How does an antibody grip a surface where oily and charged side chains lie side by side? That was the problem posed by this site on a bacterial integrase DNA-binding domain-containing protein. Its strands offered aromatic rings, a leucine and backbone groups, while a helix and nearby loops added charges, which are costly to take out of water without a polar partner.

The target was: MLLQVARTTKPLTNIEVKQAKPKAKEFNLSDGDGLSLKVKPNSSKLWFFNYYRPHSKKRANLSFGSFPEIPLAQARSKRLDARGF

The starting binder was an antibody Fv, with a heavy chain (HC) and a light chain (LC): VH: EVQLVESGGDLVKPGGSLKLSCAASGFTFSKRWMSWVRQTPDKRLEWVATISKLSTLIYYPDSVKGRFTISRDNAKNTLYLQMSSLKSEDSAMYYCARIKYWPFLPFDYWGQGTLVTVSA VL: DIVMTQSPSSLTVTAGEKVTMSCTSSQSLYSSDQDDELLTWYQQKPGQPPKVLIYWADIRDSGVPDRFTGSGSGTDFTLTISSVQAEDLAVYYCQNINIYRVTFGGGTKLELK

Predicted structure:
Amino acid sequence: MLLQVARTTKPLTNIEVKQAKPKAKEFNLSDGDGLSLKVKPNSSKLWFFNYYRPHSKKRANLSFGSFPEIPLAQARSKRLDARGF
Amino acid sequence: EVQLVESGGDLVKPGGSLKLSCAASGFTFSKRWMSWVRQTPDKRLEWVATISKLSTLIYYPDSVKGRFTISRDNAKNTLYLQMSSLKSEDSAMYYCARIKYWPFLPFDYWGQGTLVTVSA
Amino acid sequence: DIVMTQSPSSLTVTAGEKVTMSCTSSQSLYSSDQDDELLTWYQQKPGQPPKVLIYWADIRDSGVPDRFTGSGSGTDFTLTISSVQAEDLAVYYCQNINIYRVTFGGGTKLELK
Repeated sequence: MLLQVARTTKPLTNIEVKQAKPKAKEFNLSDGDGLSLKVKPNSSKLWFFNYYRPHSKKRANLSFGSFPEIPLAQARSKRLDARGF
Repeated sequence: EVQLVESGGDLVKPGGSLKLSCAASGFTFSKRWMSWVRQTPDKRLEWVATISKLSTLIYYPDSVKGRFTISRDNAKNTLYLQMSSLKSEDSAMYYCARIKYWPFLPFDYWGQGTLVTVSA
Repeated sequence: DIVMTQSPSSLTVTAGEKVTMSCTSSQSLYSSDQDDELLTWYQQKPGQPPKVLIYWADIRDSGVPDRFTGSGSGTDFTLTISSVQAEDLAVYYCQNINIYRVTFGGGTKLELK
């Protein structure tokens, strides 16, 4: 097991993901444990998994795809798959 | 010691299908991302497919997307490549490759390959 | 796709000489998402599969001799062998390791006189 991002924030709900509105600047909604939804000004909603790189203490991201093509439950399954590096 | 042993390479006609297998041993297969990479007769290397530990993240180049399917059986420590609609440009030595301990790292172990020839 | 171009296609040197070979990419290999250069060098000896030498442009893989050095950034990368040994006869490939669009260079064949 390489690196694990641990976070104890409130998980997202399907409603929060679906109803997230774009703003002038992009922002992230966190589901905890490295999973977040990036909401871009153009309305795009993109799933990212944030982790620590094993050779440095820097954080990095792995893309899981777009909402709604990838719903929250599926993004969480991808997080489980990607976790434990 | 790590081993990756490919099998299933054969001579097939254009439009045909073939399924490759890769038997893994000497490491925890279920904890590693895996890929297929091919080497064409002119010695060029071409990436073919990548699959995550639990098969929820799968990637293909455009040249094979829709024709090839990568899969794995973690209970059997086996990686697969189902190929369909085969073309002459798919002729190559097909390697099973293991990705180092996370997805943006190199292929740190390669098998010896299995030969696929697509010819009329 | 990112096109990887290696030069020269082959070279012949005397044992003990310093060798330099280049790899250029059609687009930058720096990934802000990974905060690193997504470039790997492989060595393929005759009759064998490729073996990792250098990853992330300049990190030697475990067990790779110190004579192998990777350098470069952006679109221009170099593999250097400070003193070539007989066992270094191989084709050397560079690779873009962007998991979404993995591509390889055409290779540089190293031969000894």

Numbering runs sequentially along each chain, and any residue without an HC or LC label belongs to the target. Every structure and every change in binding here was computed, not measured.

At the outset, the second HC binding loop met the helix around D81, the third lay against Y51, P54, L62 and F85, and the first LC loop reached R53, K58 and N61. A script chose the swaps, and each variant was compared with the baseline, the best design up to that point.

## HC P103→V

The first swap was HC P103→V, in the third HC loop, where the proline rested against F85. With this swap, the complex was predicted to form about as readily, so the baseline stayed. Valine only grazed F85, and HC W33 slipped off L62, but these losses apparently cost little.

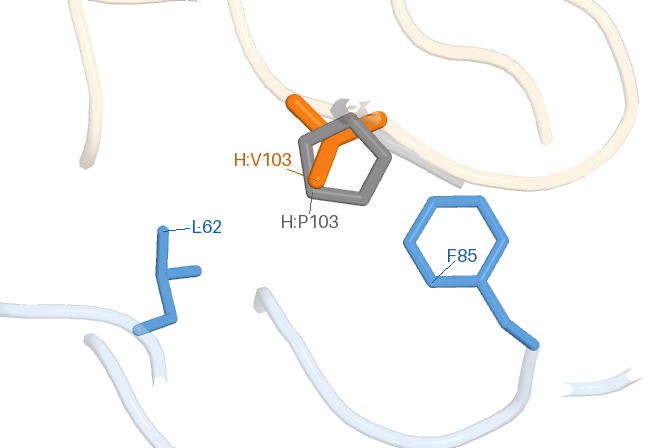
HC P103→V, with the old side chain in gray, the new one in orange, and target residues L62 and F85 in blue. Dashes in these pictures mark polar contacts in a single prediction; the text goes by what most predictions agree on, which may be fewer bonds.

## HC W102→K and LC Q34→S

Next came HC W102→K with LC Q34→S. The tryptophan lay against Y51, P54 and F85, while the glutamine hydrogen-bonded to Y51, R53 and the backbone of N61. This variant was modelled as a worse binder than the baseline and was dropped. Lysine kept only Y51, and serine traded the hydrogen bonds for contact with A60. Either loss could have been responsible.

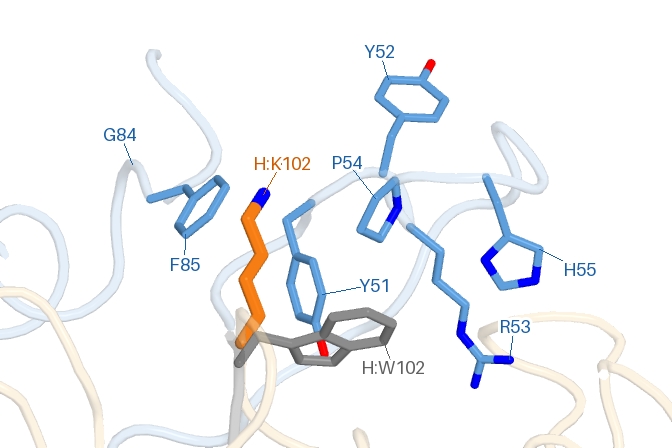
HC W102→K near target Y51, P54 and F85.

## LC Y100→R

In the third LC loop, LC Y100→R replaced a tyrosine that hydrogen-bonded to the backbone of S63. By prediction, the swap left the binder holding the target less tightly, and it was set aside. Arginine merely brushed S63, F64 and G65, and HC W33 lost L62. The rigid ring probably positioned a hydrogen bond that the flexible arginine did not reproduce.

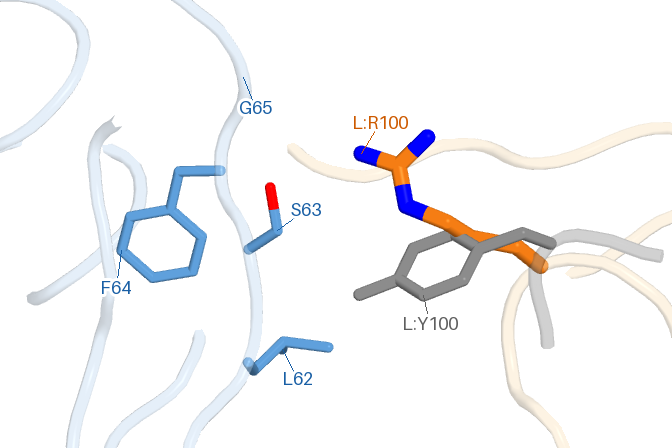
LC Y100→R beside target L62, S63, F64 and G65.

## LC D35→S

LC D35→S changed an aspartate in the first LC loop, which formed a salt bridge with K58 and bonded to R53 through its own backbone. Once serine was in the sequence, predicted affinity was higher, and this became the baseline. Serine still touched K58 and now hydrogen-bonded to the backbone of R59. The salt bridge may have repaid too little of the cost of stripping water from a carboxylate.

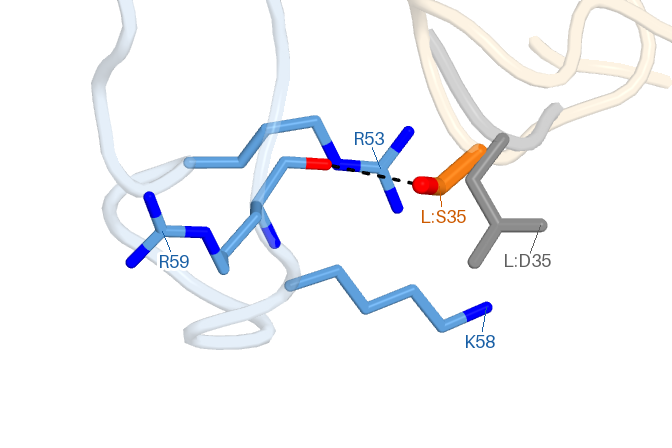
LC D35→S among target R53, K58 and R59.

## HC K53→R and HC L57→M

HC K53→R and HC L57→M both fell in the second HC loop. The lysine bonded to the backbone of D81, R83 and G84, and the leucine sat against F64 and K78. So, variant versus baseline: the variant was computed to bind tighter, and both swaps were carried forward. Arginine made a salt bridge with D81, while methionine kept leucine's contacts and reached D81 too. Fuller coverage of the helix plausibly helped, though this comparison alone could not divide the credit.

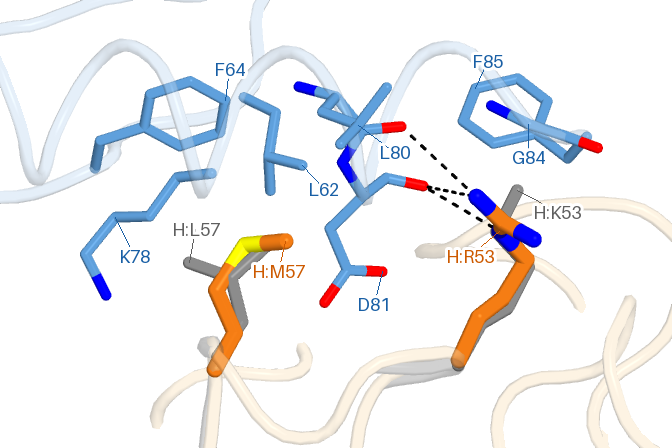
HC K53→R and HC L57→M around target F64, K78, L80, D81 and G84.

## LC D36→S

Back in the first LC loop, LC D36→S removed an aspartate that was salt-bridged to R53. With this swap, the complex was expected to form about as readily, and the baseline held. Serine hydrogen-bonded to R53 instead, suggesting that a neutral polar partner was enough.

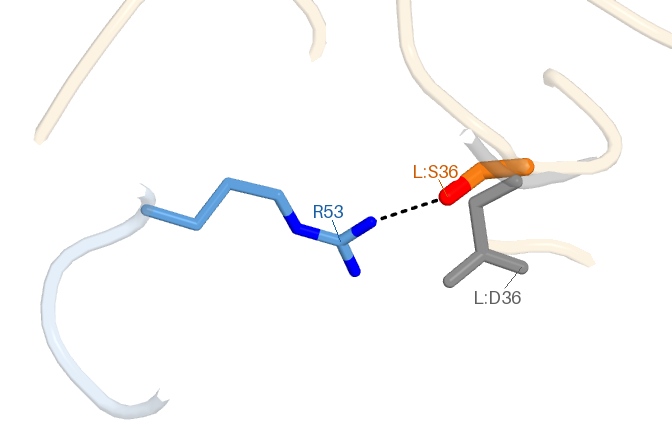
LC D36→S next to target R53.

## LC S35→K

LC S35→K put a positive charge where serine touched K58 and bonded to R53 and the backbone of R59. The variant was predicted to be about as good a binder as the baseline, so serine stayed. Lysine lost the K58 contact but kept the hydrogen bonds. Serine and lysine both reached the R59 backbone, as aspartate had not, so that bond may have mattered more than pairing charges.

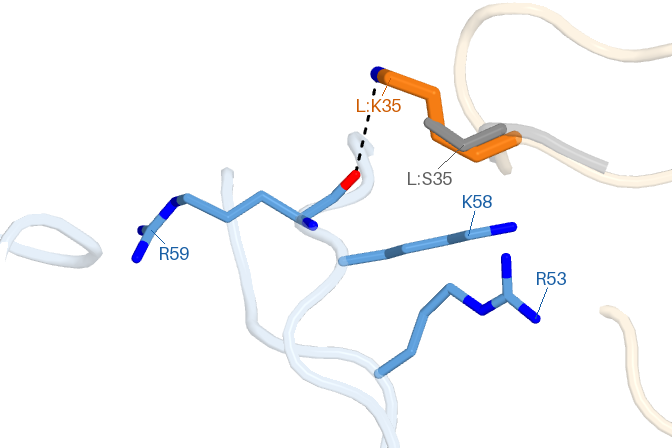
LC S35→K with target R53, K58 and R59.

## HC S52→G and LC I99→P

This variant combined HC S52→G with LC I99→P. The serine hydrogen-bonded to D81, and the isoleucine, in the third LC loop, just skimmed L62. In the model, the pair left the binder holding on far less tightly, and it was discarded. Glycine scarcely met D81, and proline found no lasting contact. The missing hydroxyl was one likely cause, but glycine loosens a backbone and proline constrains it, so either loop could also have been disturbed.

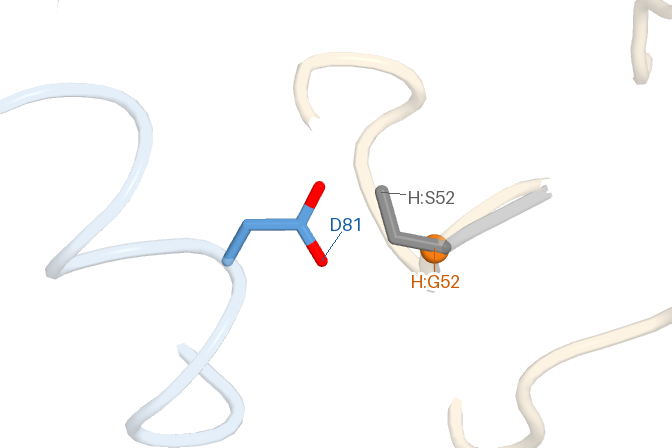
HC S52→G beside target D81.

## HC R53→K

HC R53→K restored the original lysine where arginine touched L80, D81 and G84 and formed its salt bridge. Once lysine was back, computed affinity was essentially unchanged, and the baseline kept arginine. Lysine made no salt bridge but still bonded to the helix backbone. That pointed to HC M57 as the likelier source of the earlier paired gain.

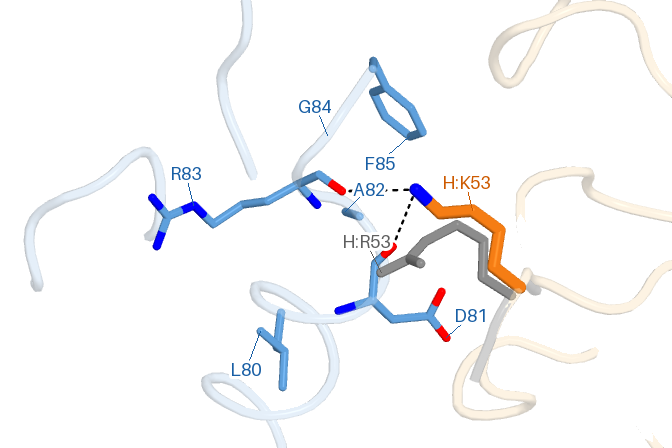
HC R53→K along target L80, D81, R83 and G84.

## HC S52→N and LC Y100→S

Here HC S52→N came with LC Y100→S. The old serine bonded to D81, and the tyrosine by now lay against L62 and S63 as well as bonding to the S63 backbone. Set against the baseline, the variant was predicted to bind far more weakly and was rejected. The complex could not be modelled reliably, so no new contacts could explain the result or single out either swap.

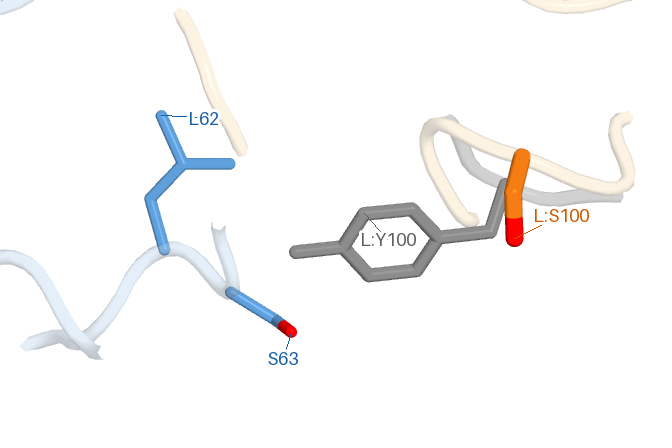
LC Y100→S near target L62 and S63, with the variant laid onto the earlier design's pose.

## HC W102→Q

HC W102→Q exchanged the large ring against Y51, P54 and F85 for a slimmer, polar side chain. With this swap, the complex was predicted to form more readily, and glutamine entered the baseline. It preserved those contacts and added a hydrogen bond to the backbone of Y52, while LC W56 gained contact with P54. The likely advantage was satisfying a backbone group without giving up the packing.

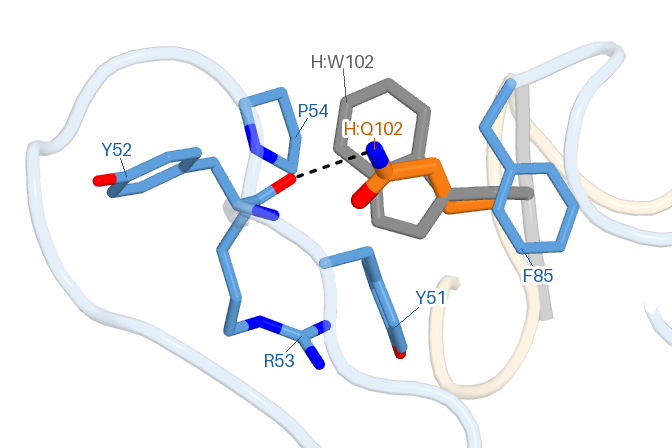
HC W102→Q among target Y51, Y52, P54 and F85.

## HC T56→R and HC F104→M

Then came HC T56→R with HC F104→M. The threonine nestled against K78 and D81, its hydroxyl bonding to D81, and the phenylalanine covered L62. The variant was computed to be a worse binder than the baseline and was not kept. Arginine's side chain bonded to S77 instead, and methionine hardly reached L62, which LC Y100 also lost. Poorer bonding to D81, thinner cover on L62, or both could account for it.

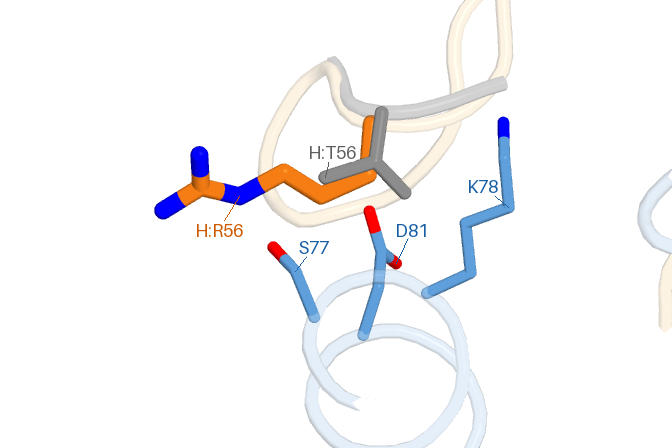
HC T56→R by target S77, K78 and D81.

## HC M57→L and HC P103→F

HC M57→L was paired with HC P103→F. The methionine spanned L62, F64, K78 and D81, and the proline touched F85. The swaps were expected to leave the binder attached less tightly, so the baseline stood. Leucine reached only F64 and K78, while phenylalanine left F85 for F49, Y51, L62 and A82. Those new contacts may have failed to offset the loss of methionine, or the ring may itself have fitted poorly.

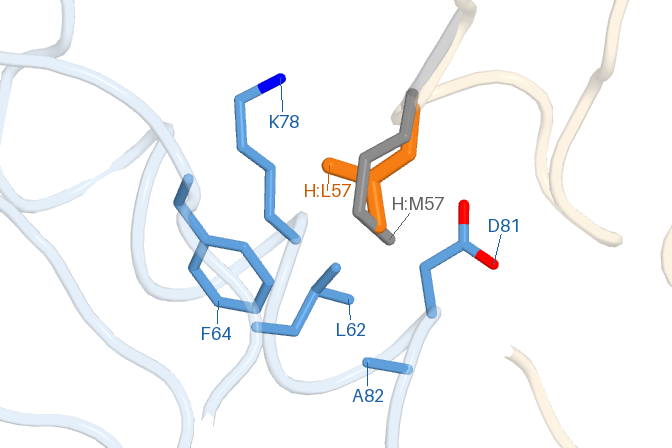
HC M57→L near target L62, F64, K78 and D81.

## HC M57→L and HC Q102→F

HC M57→L appeared again, now with HC Q102→F. Methionine had the same partners as before, and glutamine met Y51, P54, F85 and the Y52 backbone. Once both swaps were in, predicted affinity was lower, and neither was retained. Leucine again lost L62 and D81, while phenylalanine lay on Y51, R53 and P54 without bonding to Y52. Both losses were plausible causes.

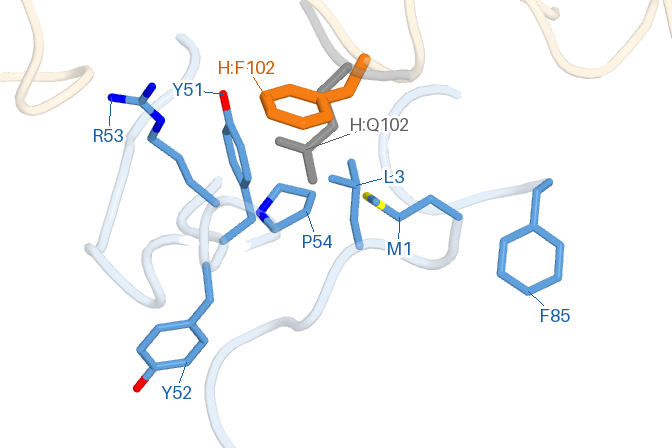
HC Q102→F with target Y51, Y52, R53, P54 and F85.

## HC Y59→R and HC F104→P

HC Y59→R and HC F104→P replaced a second-loop tyrosine that grazed S63 and the phenylalanine on L62. So, variant versus baseline: the variant was modelled as binding far more weakly and was dropped. Arginine made no stable contact, proline only brushed Y51 and N61, and HC Q102 lost its bond to Y52. Proline may have both uncovered L62 and bent the third HC loop, although a cost from arginine could not be excluded.

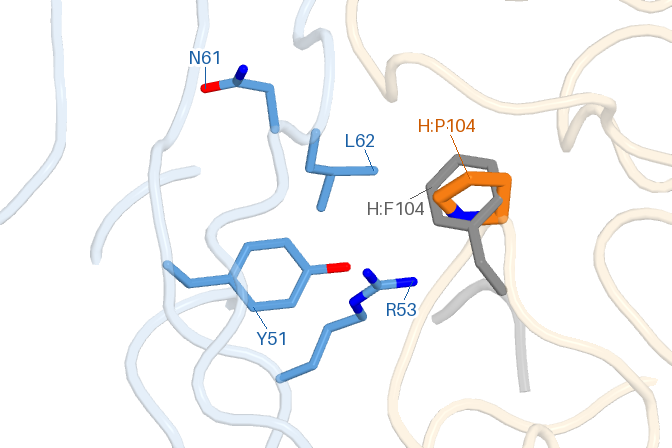
HC F104→P among target Y51, R53, N61 and L62.

## What the predictions favored

The best design carried HC K53→R, HC L57→M, HC W102→Q and LC D35→S. It was predicted to bind far better than the start, and its interface was modelled with confidence.

Its sequence was: VH: EVQLVESGGDLVKPGGSLKLSCAASGFTFSKRWMSWVRQTPDKRLEWVATISRLSTMIYYPDSVKGRFTISRDNAKNTLYLQMSSLKSEDSAMYYCARIKYQPFLPFDYWGQGTLVTVSA VL: DIVMTQSPSSLTVTAGEKVTMSCTSSQSLYSSDQSDELLTWYQQKPGQPPKVLIYWADIRDSGVPDRFTGSGSGTDFTLTISSVQAEDLAVYYCQNINIYRVTFGGGTKLELK

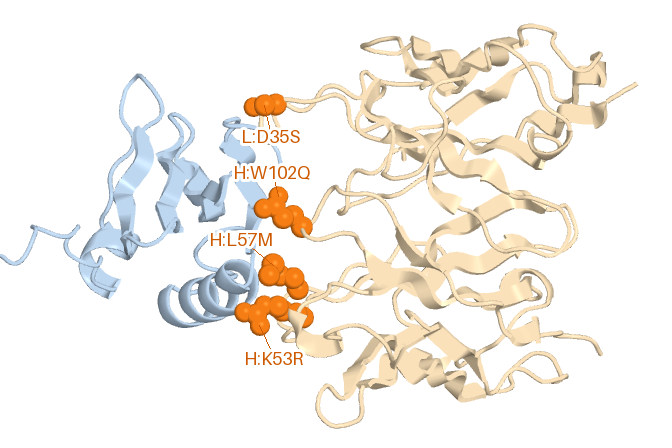
The whole final complex, with the target in pale blue, the binder in pale orange, and side chains that differ from the start as orange spheres.

So what did this target want? At the helix, the predictions favored surrounding D81 with hydrogen bonds, from the second HC loop's backbone and the small hydroxyl side chains of HC S52 and HC T56. Lysine or arginine served at HC 53, and flexible methionine appeared preferable to leucine at HC 57. Around L62 and F85, the favored design kept rings at HC W33, HC F104 and LC Y100, while HC 103 accepted proline or valine.

The predictions also favored side chains that bonded to the target's backbone: glutamine at HC 102 for Y52, serine or lysine at LC 35 for R59, tyrosine at LC 100 for S63, and possibly glutamine at LC 34 for N61. None of the salt bridges tested appeared necessary.

They argued against aspartate at LC 35 and arginine at LC 100. Less certainly, because those swaps came in pairs, they also argued against replacing the hydroxyl side chains around D81, removing the ring at HC 104, or putting new prolines into the binding loops.